The target is a DUF2188 domain-containing protein from Pseudomonadaceae.

Target sequence: MWDESLTKRYHVSFVRDGREFEFEAEDESMSEARAWSHVARHLHIPTHDLRGYQKRYHTIRRNVEAHNVQDVSFRAVGAGD

Starting antibody Fv, with each chain numbered sequentially: VH: QVQLQESGPGLVKPSETLSLTCTVSGFSMSDNDIHWVRQAPGKGLEWLGVIDSIGDTDYNTPFTSRLTISVDTSKNQFSLKLSSVTAADTAVYYCARADNSVLDHWGQGTLVTVSS VL: EIVLTQSPDFQSVTPKEKVTITCRASQSVRPYLHWYQQKPDQSPKLLIKHASTLLSGIPSRFSGSGSGTDFTLTINSLEAEDAATYYCQQGESDRITFGQGTKLEIK

The two are predicted to dock like this:
């Protein structure tokens, strides 16, 4: 069972079809690779193969980019965000 | 703090197998790919291959028949084996951590000399 | 395979001058072009990722530009400690490749 006390909040931003989007994500840590995975889940783009194994992060990025997504970035959320 | 440390023998005889380890700390092995890169004396950087945390690999084409990269998560170690070495395999060997194919942390490198 | 060609191979430079190094990719790598600095007997050090994003702790005299196939690393007002070999690397594929390197020396 995952421990919510170890998670942090992040604003994740992306551009799709020339429009800017932002959403909140929770994770133990954040990196470029994890940010692309959060965008994939936010857009309901598969992150796991048919056997249930997570796809390699590079593959996830390419799949998200195929949906006209670019400029994925993130920043940590303070208490007032 | 992120650390990578290559280790192995400094001298390997021709036709034998070069065997190296990369011991890592300061990051989750599940979050990053590891690349192996080598550099012959006075030459440029040459990519050898990549491995992820579940052991899925990809190798540079000239090395596919001789190179094996593996991971042992219980030891925080990645391993490289290069078989049938010649003098052309003399190089400094690096392991490096990747975030989305950006090599943001490198080991110090270890020199391997292939000589009789 | 994505081939990266750097120019020049070598440049001898006077301190305080502007230095420009180019990297041309054989096919588009979008913004996934990264620059490394390697000083003698040291590991490569990441300077710039995604063509233009300067890493924390890297002096502001370094900058990068470009997209697609043509990329540039610029050192505005060279310092003596910038004598090193510089490499571009593409991360469009996880089968990464490096440019052949550009060696900078101080005149």
């Amino acid at each position: 069972m995952w421990d919510e006390s170890l998670t942090k909040r992040y604003h994740v931003s992306f551009v799709r079809d020339g429009r800017e989007f932002e959403f909140e994500a929770e994770d133990e840590s954040m990196s470029e690779a994890r940010a692309w995975s959060h965008v994939a889940r936010h857009l309901h783009i598969p992150t796991h193969d048919l056997r249930g194994y997570q796809k390699r992060y590079h593959t996830i990025r390419r799949n998200v980019e195929a949906h006209n997504v670019q400029d994925v970035s993130f920043r940590a959320v303070g208490a007032g965000d | 703090q992120v650390q990578l440390q290559e280790s192995g023998p400094g001298l390997v005889k021709p036709s034998e197998t070069l065997s190296l380890t990369c011991t890592v700390s300061g990051f989750s092995m599940s979050d990053n790919d590891i690349h192996w890169v080598r550099q012959a004396p006075g030459k440029g950087l040459e990519w050898l291959g990549v491995i992820d945390s579940i052991g899925d690999t990809d190798y540079n084409t000239p090395f596919t028949s001789r190179l094996t990269i593996s991971v042992d998560t219980s030891k925080n170690q990645f391993s490289l084996k290069l078989s049938s070495v010649t003098a052309a395999d003399t190089a400094v060997y690096y392991c490096a951590r990747a975030d989305n194919s950006v090599l943001d942390h490198w080991g110090q490198g270890t020199l391997v000399t292939v000589s009789s | 395979e994505i081939v990266l060609t750097q120019s020049p191979d070598f440049q001898s430079v006077t301190p305080k001058e502007k230095v420009t190094i180019t990297c041309r990719a054989s096919q588009s790598v979008r913004p996934y072009l990264h620059w490394y600095q390697q000083k003698p007997d040291q590991s490569p050090k990441l300077l710039i990722k995604h063509a233009s994003t300067l890493l924390s702790g890297i002096p502001s005299r370094f900058s990068g530009s470009g997209s697609g196939t043509d990329f540039t690393l610029t050192i505005n007002s060279l310092e003596a400690e910038d004598a090193a070999t510089y490499y571009c690397q593409q991360g469009e594929s996880d089968r990464i490749t490096f440019g052949q390197g550009t060696k900078l020396e101080i005149k």

All structures and effects on binding here are computed, not measured, so they may be mistaken.

## Step 1: light Y32H and D94Q

Light Y32H in CDR-L1 and light D94Q in CDR-L3 are together predicted to boost binding, and this variant becomes the parent. The starting Fv has no reliable pose, so there are no old contacts to compare. Light H32 now rests against target R61 and hydrogen bonds to target E65. Light Q94 hydrogen bonds to target R56 and lies against target H58, with a backbone hydrogen bond there too. Both neutral, polar side chains seem suited to this charged surface, but neither can take the credit alone.

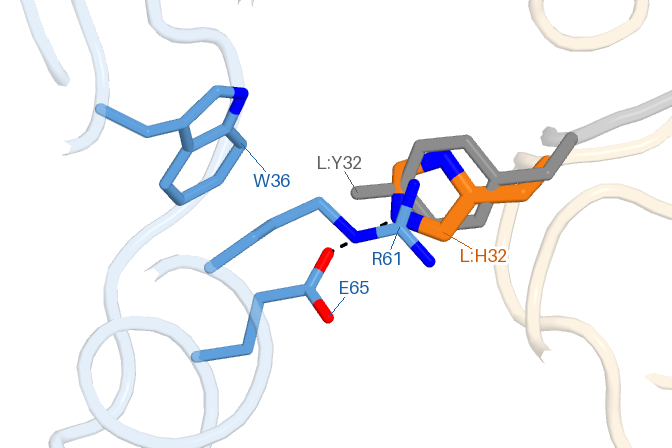
Light Y32H beside target W36, R61 and E65, with the old side chain gray, the new one orange and target residues blue. Throughout, dashed lines are the polar contacts of just the one model drawn; some don't hold up in repeat predictions, and the text doesn't count them.

## Step 2: heavy S30R and D99Q

With heavy S30R and D99Q, predicted affinity is far lower, and the model cannot place the Fv reliably. In the parent, heavy S30 in CDR-H1 only grazes target R34 and Y57, while heavy D99 in CDR-H3 hydrogen bonds to the backbone of target E32 and A33. Glutamine removes a like charge near target E32 but may be too long to keep those bonds. Arginine near target R34 could also be repelled.

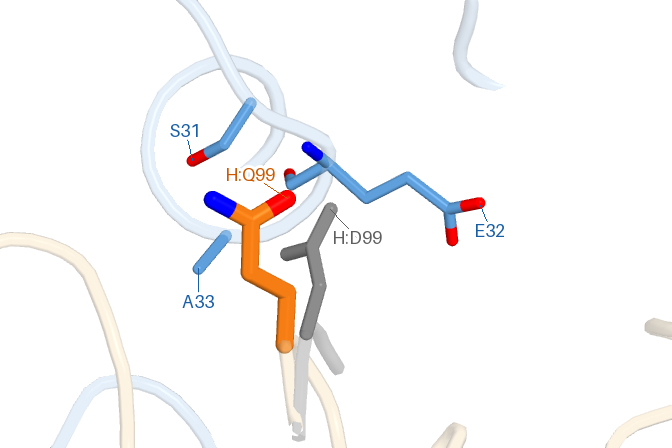
Heavy D99Q overlaid on the parent's pose, with target S31, E32 and A33.

## Step 3: light G91S and Q94D

Combining light G91S and Q94D in CDR-L3 ranks far worse and leaves the pose uncertain. Light G91 makes a backbone hydrogen bond to target R61, where adding a side chain may crowd the loop. Aspartate also undoes part of step 1, removing the glutamine that reaches target R56 and H58. Either could be responsible.

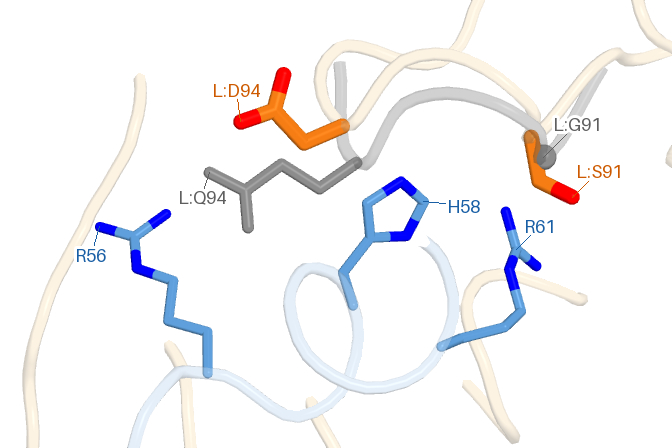
Light Q94D and G91S overlaid on the parent's pose, with target R56, H58 and R61.

## Step 4: light R30Y

Light R30Y in CDR-L1 is predicted to diminish binding sharply. The parent's arginine lies along target E65 and forms a salt bridge with it, whereas the variant has no dependable pose. Tyrosine offers bulk without positive charge, which suggests that the charge pairing matters at this helical glutamate.

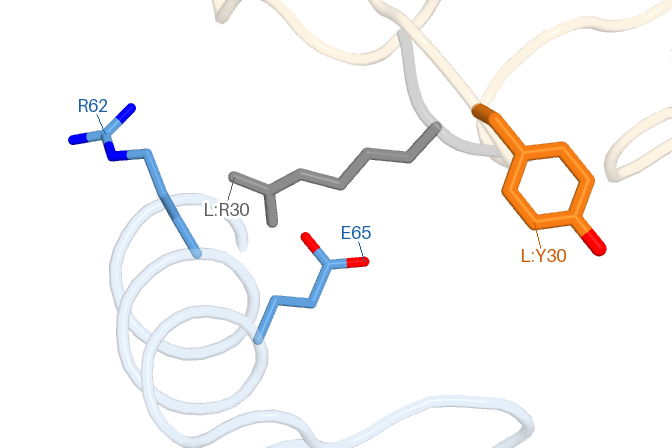
Light R30Y superimposed on the parent's pose, near target R62 and E65.

## Step 5: light S93N

The CDR-L3 substitution light S93N scores far below the parent. Serine only brushes target H58, yet with asparagine no convincing complex emerges. The loop may need a small residue here, but the contacts do not explain so large a drop.

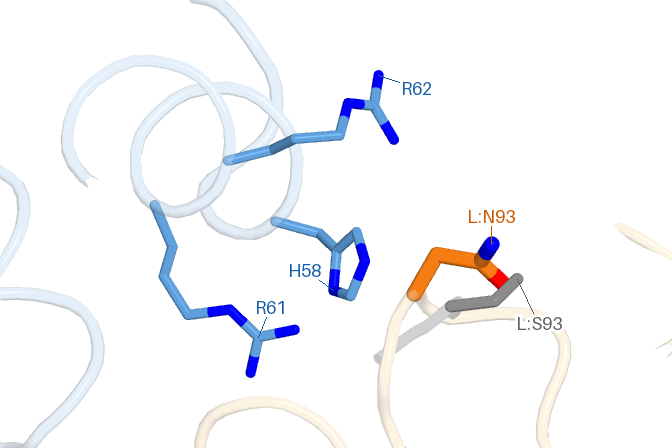
Light S93N overlaid on the parent's pose, with target H58, R61 and R62.

## Step 6: heavy D31E

Heavy D31E in CDR-H1 ranks far worse. Aspartate sits against target R34 in a salt bridge, and with glutamate the Fv's placement becomes uncertain. The charge is unchanged, so the extra methylene may fit poorly in this parent.

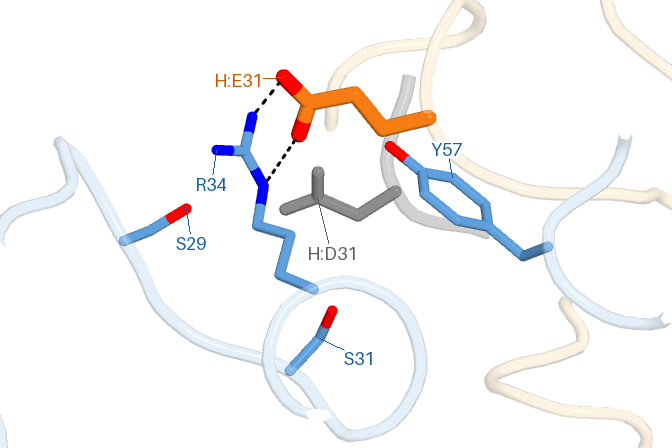
Heavy D31E with target S29, S31, R34 and Y57.

## Step 7: heavy T57P and light K49R

Pairing heavy T57P in CDR-H2 with light K49R in the framework gives higher predicted affinity, and both carry forward. Proline skims target R56 as threonine does, and arginine keeps lysine's salt bridge to target E32. The gain appears next door, where heavy D56 now leans on target R56 and makes a backbone hydrogen bond to it. Proline restricts the backbone and may position that neighbor, though this step cannot separate the substitutions.

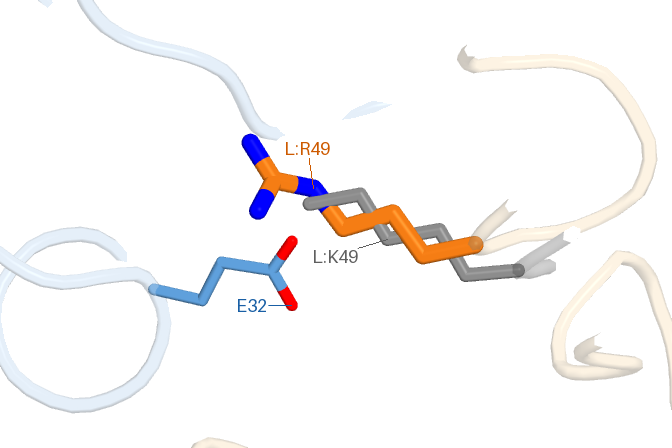
Light K49R beside target E32.

## Step 8: heavy N100F and light G91N

Together, heavy N100F and light G91N score far below the new parent, with no trustworthy pose. Heavy N100 in CDR-H3 nestles against target E32 and R61 and hydrogen bonds to both, which a phenyl ring cannot do. Asparagine at light 91 may also disturb the backbone bond to target R61, so the blame cannot be assigned.

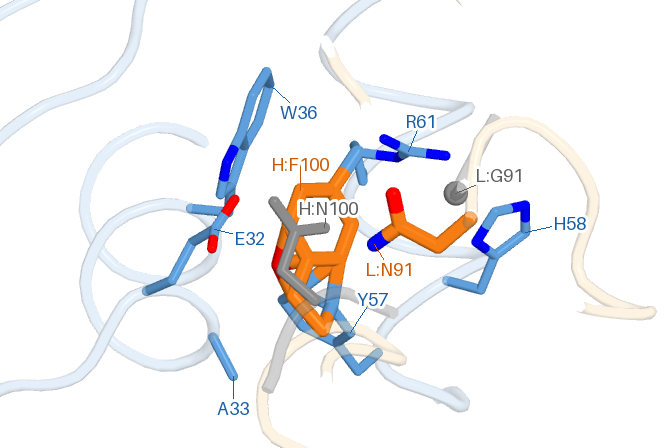
Heavy N100F and light G91N among target E32, A33, W36, Y57, H58 and R61.

## Step 9: heavy P57A

Heavy P57A alone makes predicted affinity much lower. Proline has only glancing contact with target R56, yet the alanine variant cannot be placed with confidence. Lost contact hardly explains that, so proline's contribution is more plausibly to the shape of CDR-H2.

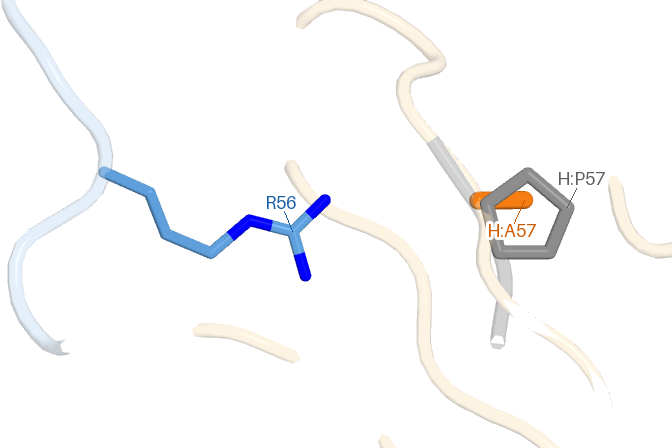
Heavy P57A beside target R56.

## Step 10: heavy S30N

Heavy S30N ranks about level with the parent, which keeps its serine. The faint contact with target Y57 disappears, asparagine finds no lasting partner, and heavy D31 no longer presses against target R34. These contacts apparently count for little in this background.

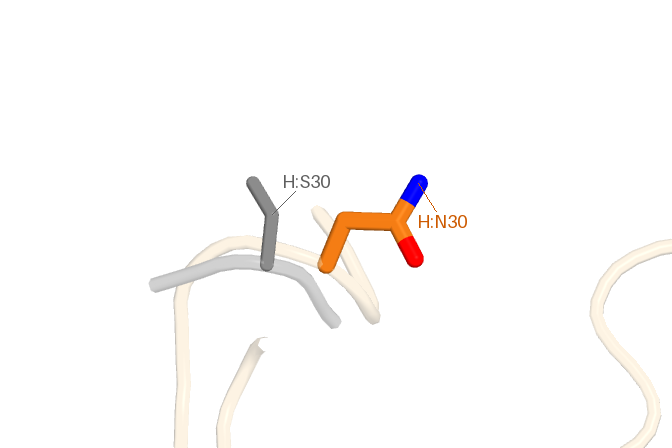
Heavy S30N, with no target residue near enough to draw.

## Step 11: heavy P57R and light G91Y

Heavy P57R with light G91Y is predicted to diminish binding greatly, and the pose is unresolved. Arginine replaces the rigid proline and brings positive charge toward target R56. Tyrosine puts a large ring where glycine's backbone bonds to target R61. Crowding would fit all the light G91 replacements so far, but each comes with another substitution.

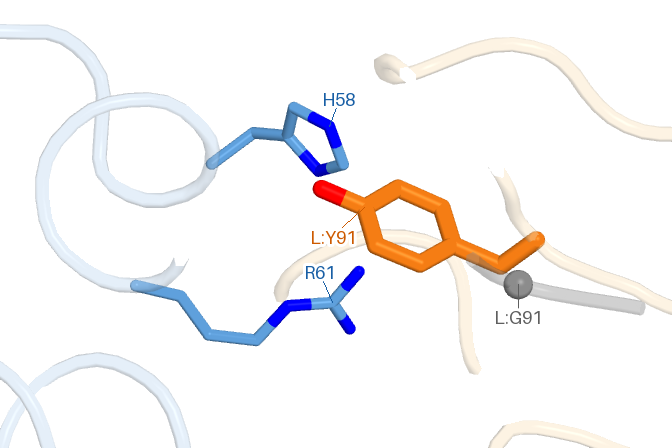
Light G91Y superimposed on the parent's pose, with target H58 and R61.

## Step 12: heavy D31E and light Q94N

The variant carrying heavy D31E and light Q94N ranks worse. Heavy E31 keeps the salt bridge to target R34 and adds a hydrogen bond to target Y57, so glutamate can be accommodated here, unlike in step 6, although it loses aspartate's packing. Light N94 still touches target H58 but lacks the hydrogen bond to target R56, probably because it is shorter. Light H32 gains a hydrogen bond to target R61, but the new bonds apparently do not offset the losses.

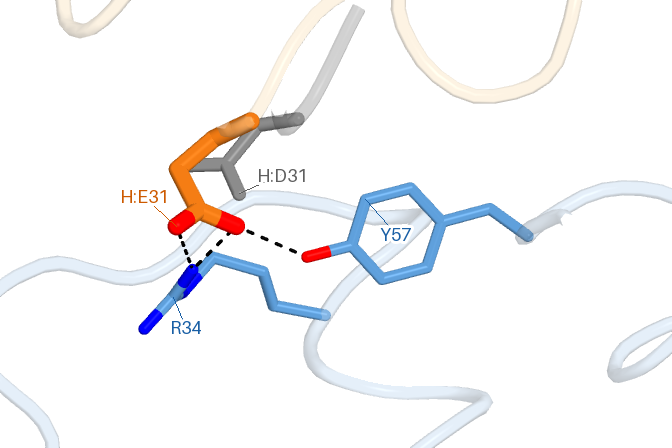
Heavy D31E with target R34 and Y57.

## Step 13: heavy D31Y and light H32K

For heavy D31Y plus light H32K, predicted affinity is far lower, and no reliable complex is modelled. Tyrosine cannot keep the salt bridge to target R34. Lysine could in principle pair with target E65, but it also puts a positive charge where the histidine ring lies against target R61. Either change may be costly.

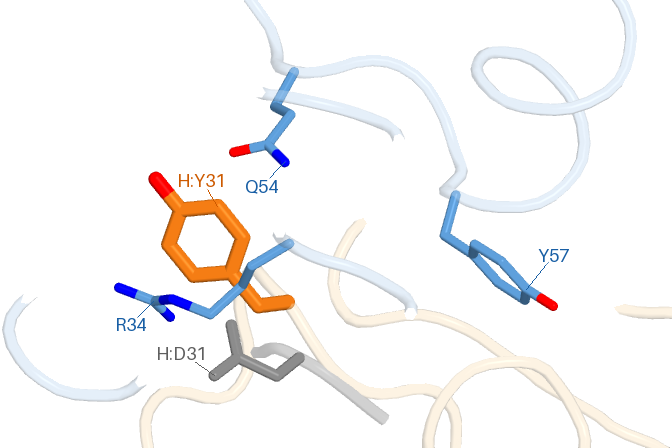
Heavy D31Y near target R34, Q54 and Y57.

## Step 14: heavy D31G

Heavy D31G scores above the parent and is kept. It gives up the salt bridge to target R34, leaving only slight contact with target S31, A33, R34 and Y57. Meanwhile, heavy S30 gains a hydrogen bond to target R34, and light Q94 regains its backbone bond to target H58. Glycine's small size and backbone freedom may let the Fv settle more comfortably, outweighing the lost charge pair.

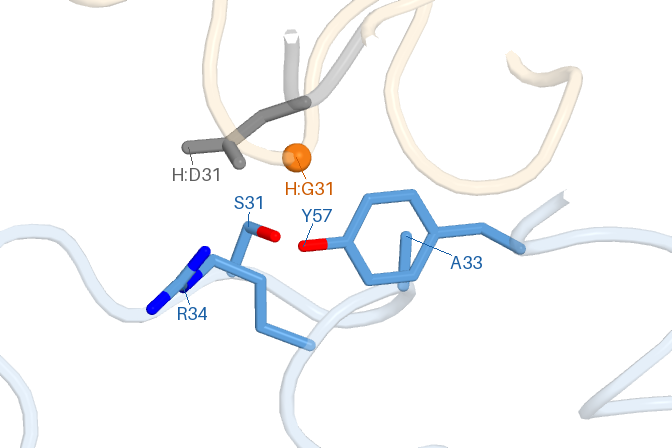
Heavy D31G with target S31, A33, R34 and Y57.

## Step 15: light R49K

Light R49K, which restores the starting lysine, is predicted to boost binding and carries forward. Both residues form the salt bridge to target E32, and the visible difference is elsewhere: heavy P57 gains a backbone hydrogen bond to target R56. The slimmer lysine may allow a small shift in docking. This also suggests that proline drives the gain in step 7, although the background differs.

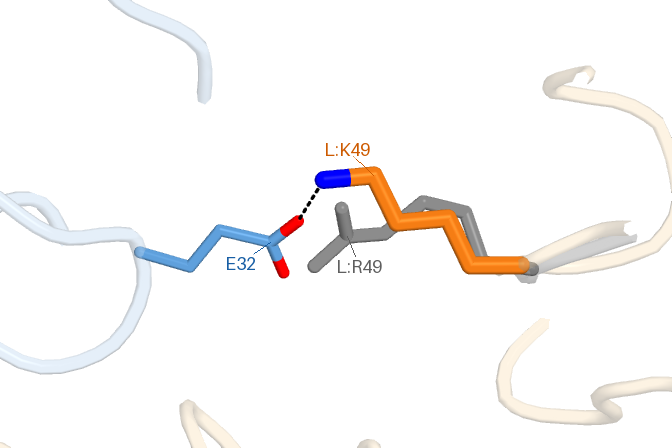
Light R49K beside target E32.

## Step 16: heavy G31Q and P57E

Heavy G31Q and P57E together rank worse, so the parent stays. Heavy Q31 hydrogen bonds to target S29 and heavy D52 gains a salt bridge to target R56, but heavy E57 has no stable target contact. The backbone bonds from heavy 56 and 57 to target R56 disappear, as do both bonds gained in step 14. The new side-chain contacts seem a poor trade for that network.

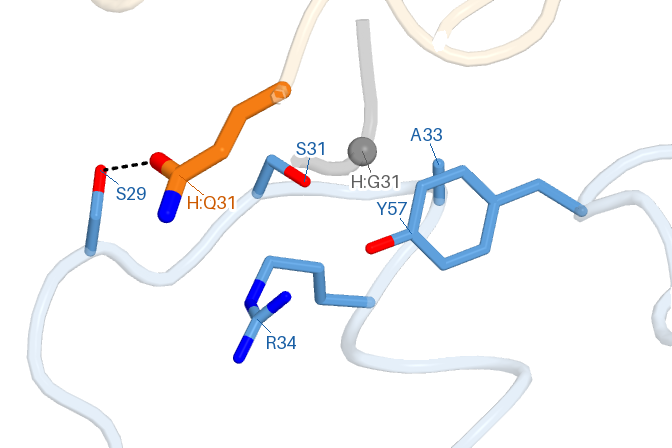
Heavy G31Q among target S29, S31, A33, R34 and Y57.

## What the predictions favor

The best design comes from step 15. It carries heavy D31G and T57P with light Y32H and D94Q, ranks far better than the start, and has a confidently modelled interface.

Final sequence: VH: QVQLQESGPGLVKPSETLSLTCTVSGFSMSGNDIHWVRQAPGKGLEWLGVIDSIGDPDYNTPFTSRLTISVDTSKNQFSLKLSSVTAADTAVYYCARADNSVLDHWGQGTLVTVSS VL: EIVLTQSPDFQSVTPKEKVTITCRASQSVRPHLHWYQQKPDQSPKLLIKHASTLLSGIPSRFSGSGSGTDFTLTINSLEAEDAATYYCQQGESQRITFGQGTKLEIK

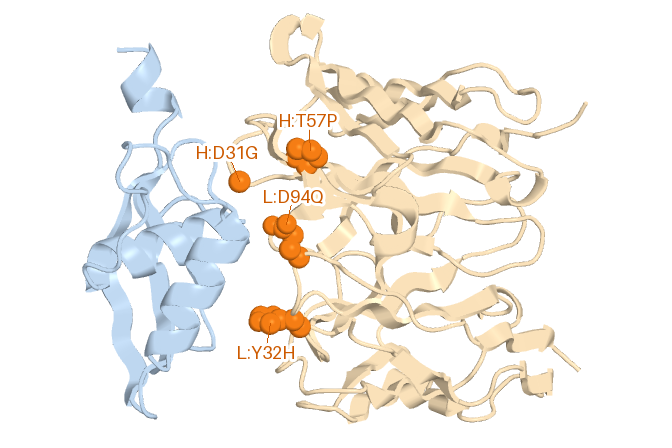
The whole final complex, with the target pale blue, the binder pale orange and side chains that differ from the start as orange spheres.

The predictions favor a polar binder fitted closely to the target's charged helices and the loop residue R56. Around target E32, they favor lysine at light 49 for the salt bridge, with hydrogen bonds from light H50 and the short side chains of heavy D99 and N100. Target E65 pairs with a positive arginine at light 30 and with histidine at light 32, whose ring also meets target R61. The backbone of light G91 and E92 holds target R61 as well, and glutamine at light 94 has the reach to span target R56 and H58. Heavy D56 supplies the negative charge for target R56.

Loop shape appears to matter alongside charge. The favored design has proline at heavy 57, a small serine at light 93, and glycine at heavy 31, beside which heavy S30 bonds to target R34 and Y57. The predictions argue against longer side chains at heavy 31, aromatic replacements for the charged and amide contacts and, less certainly, any side chain at light 91. They also disfavor gaining a salt bridge at the expense of the backbone hydrogen bonds around target R56 and H58.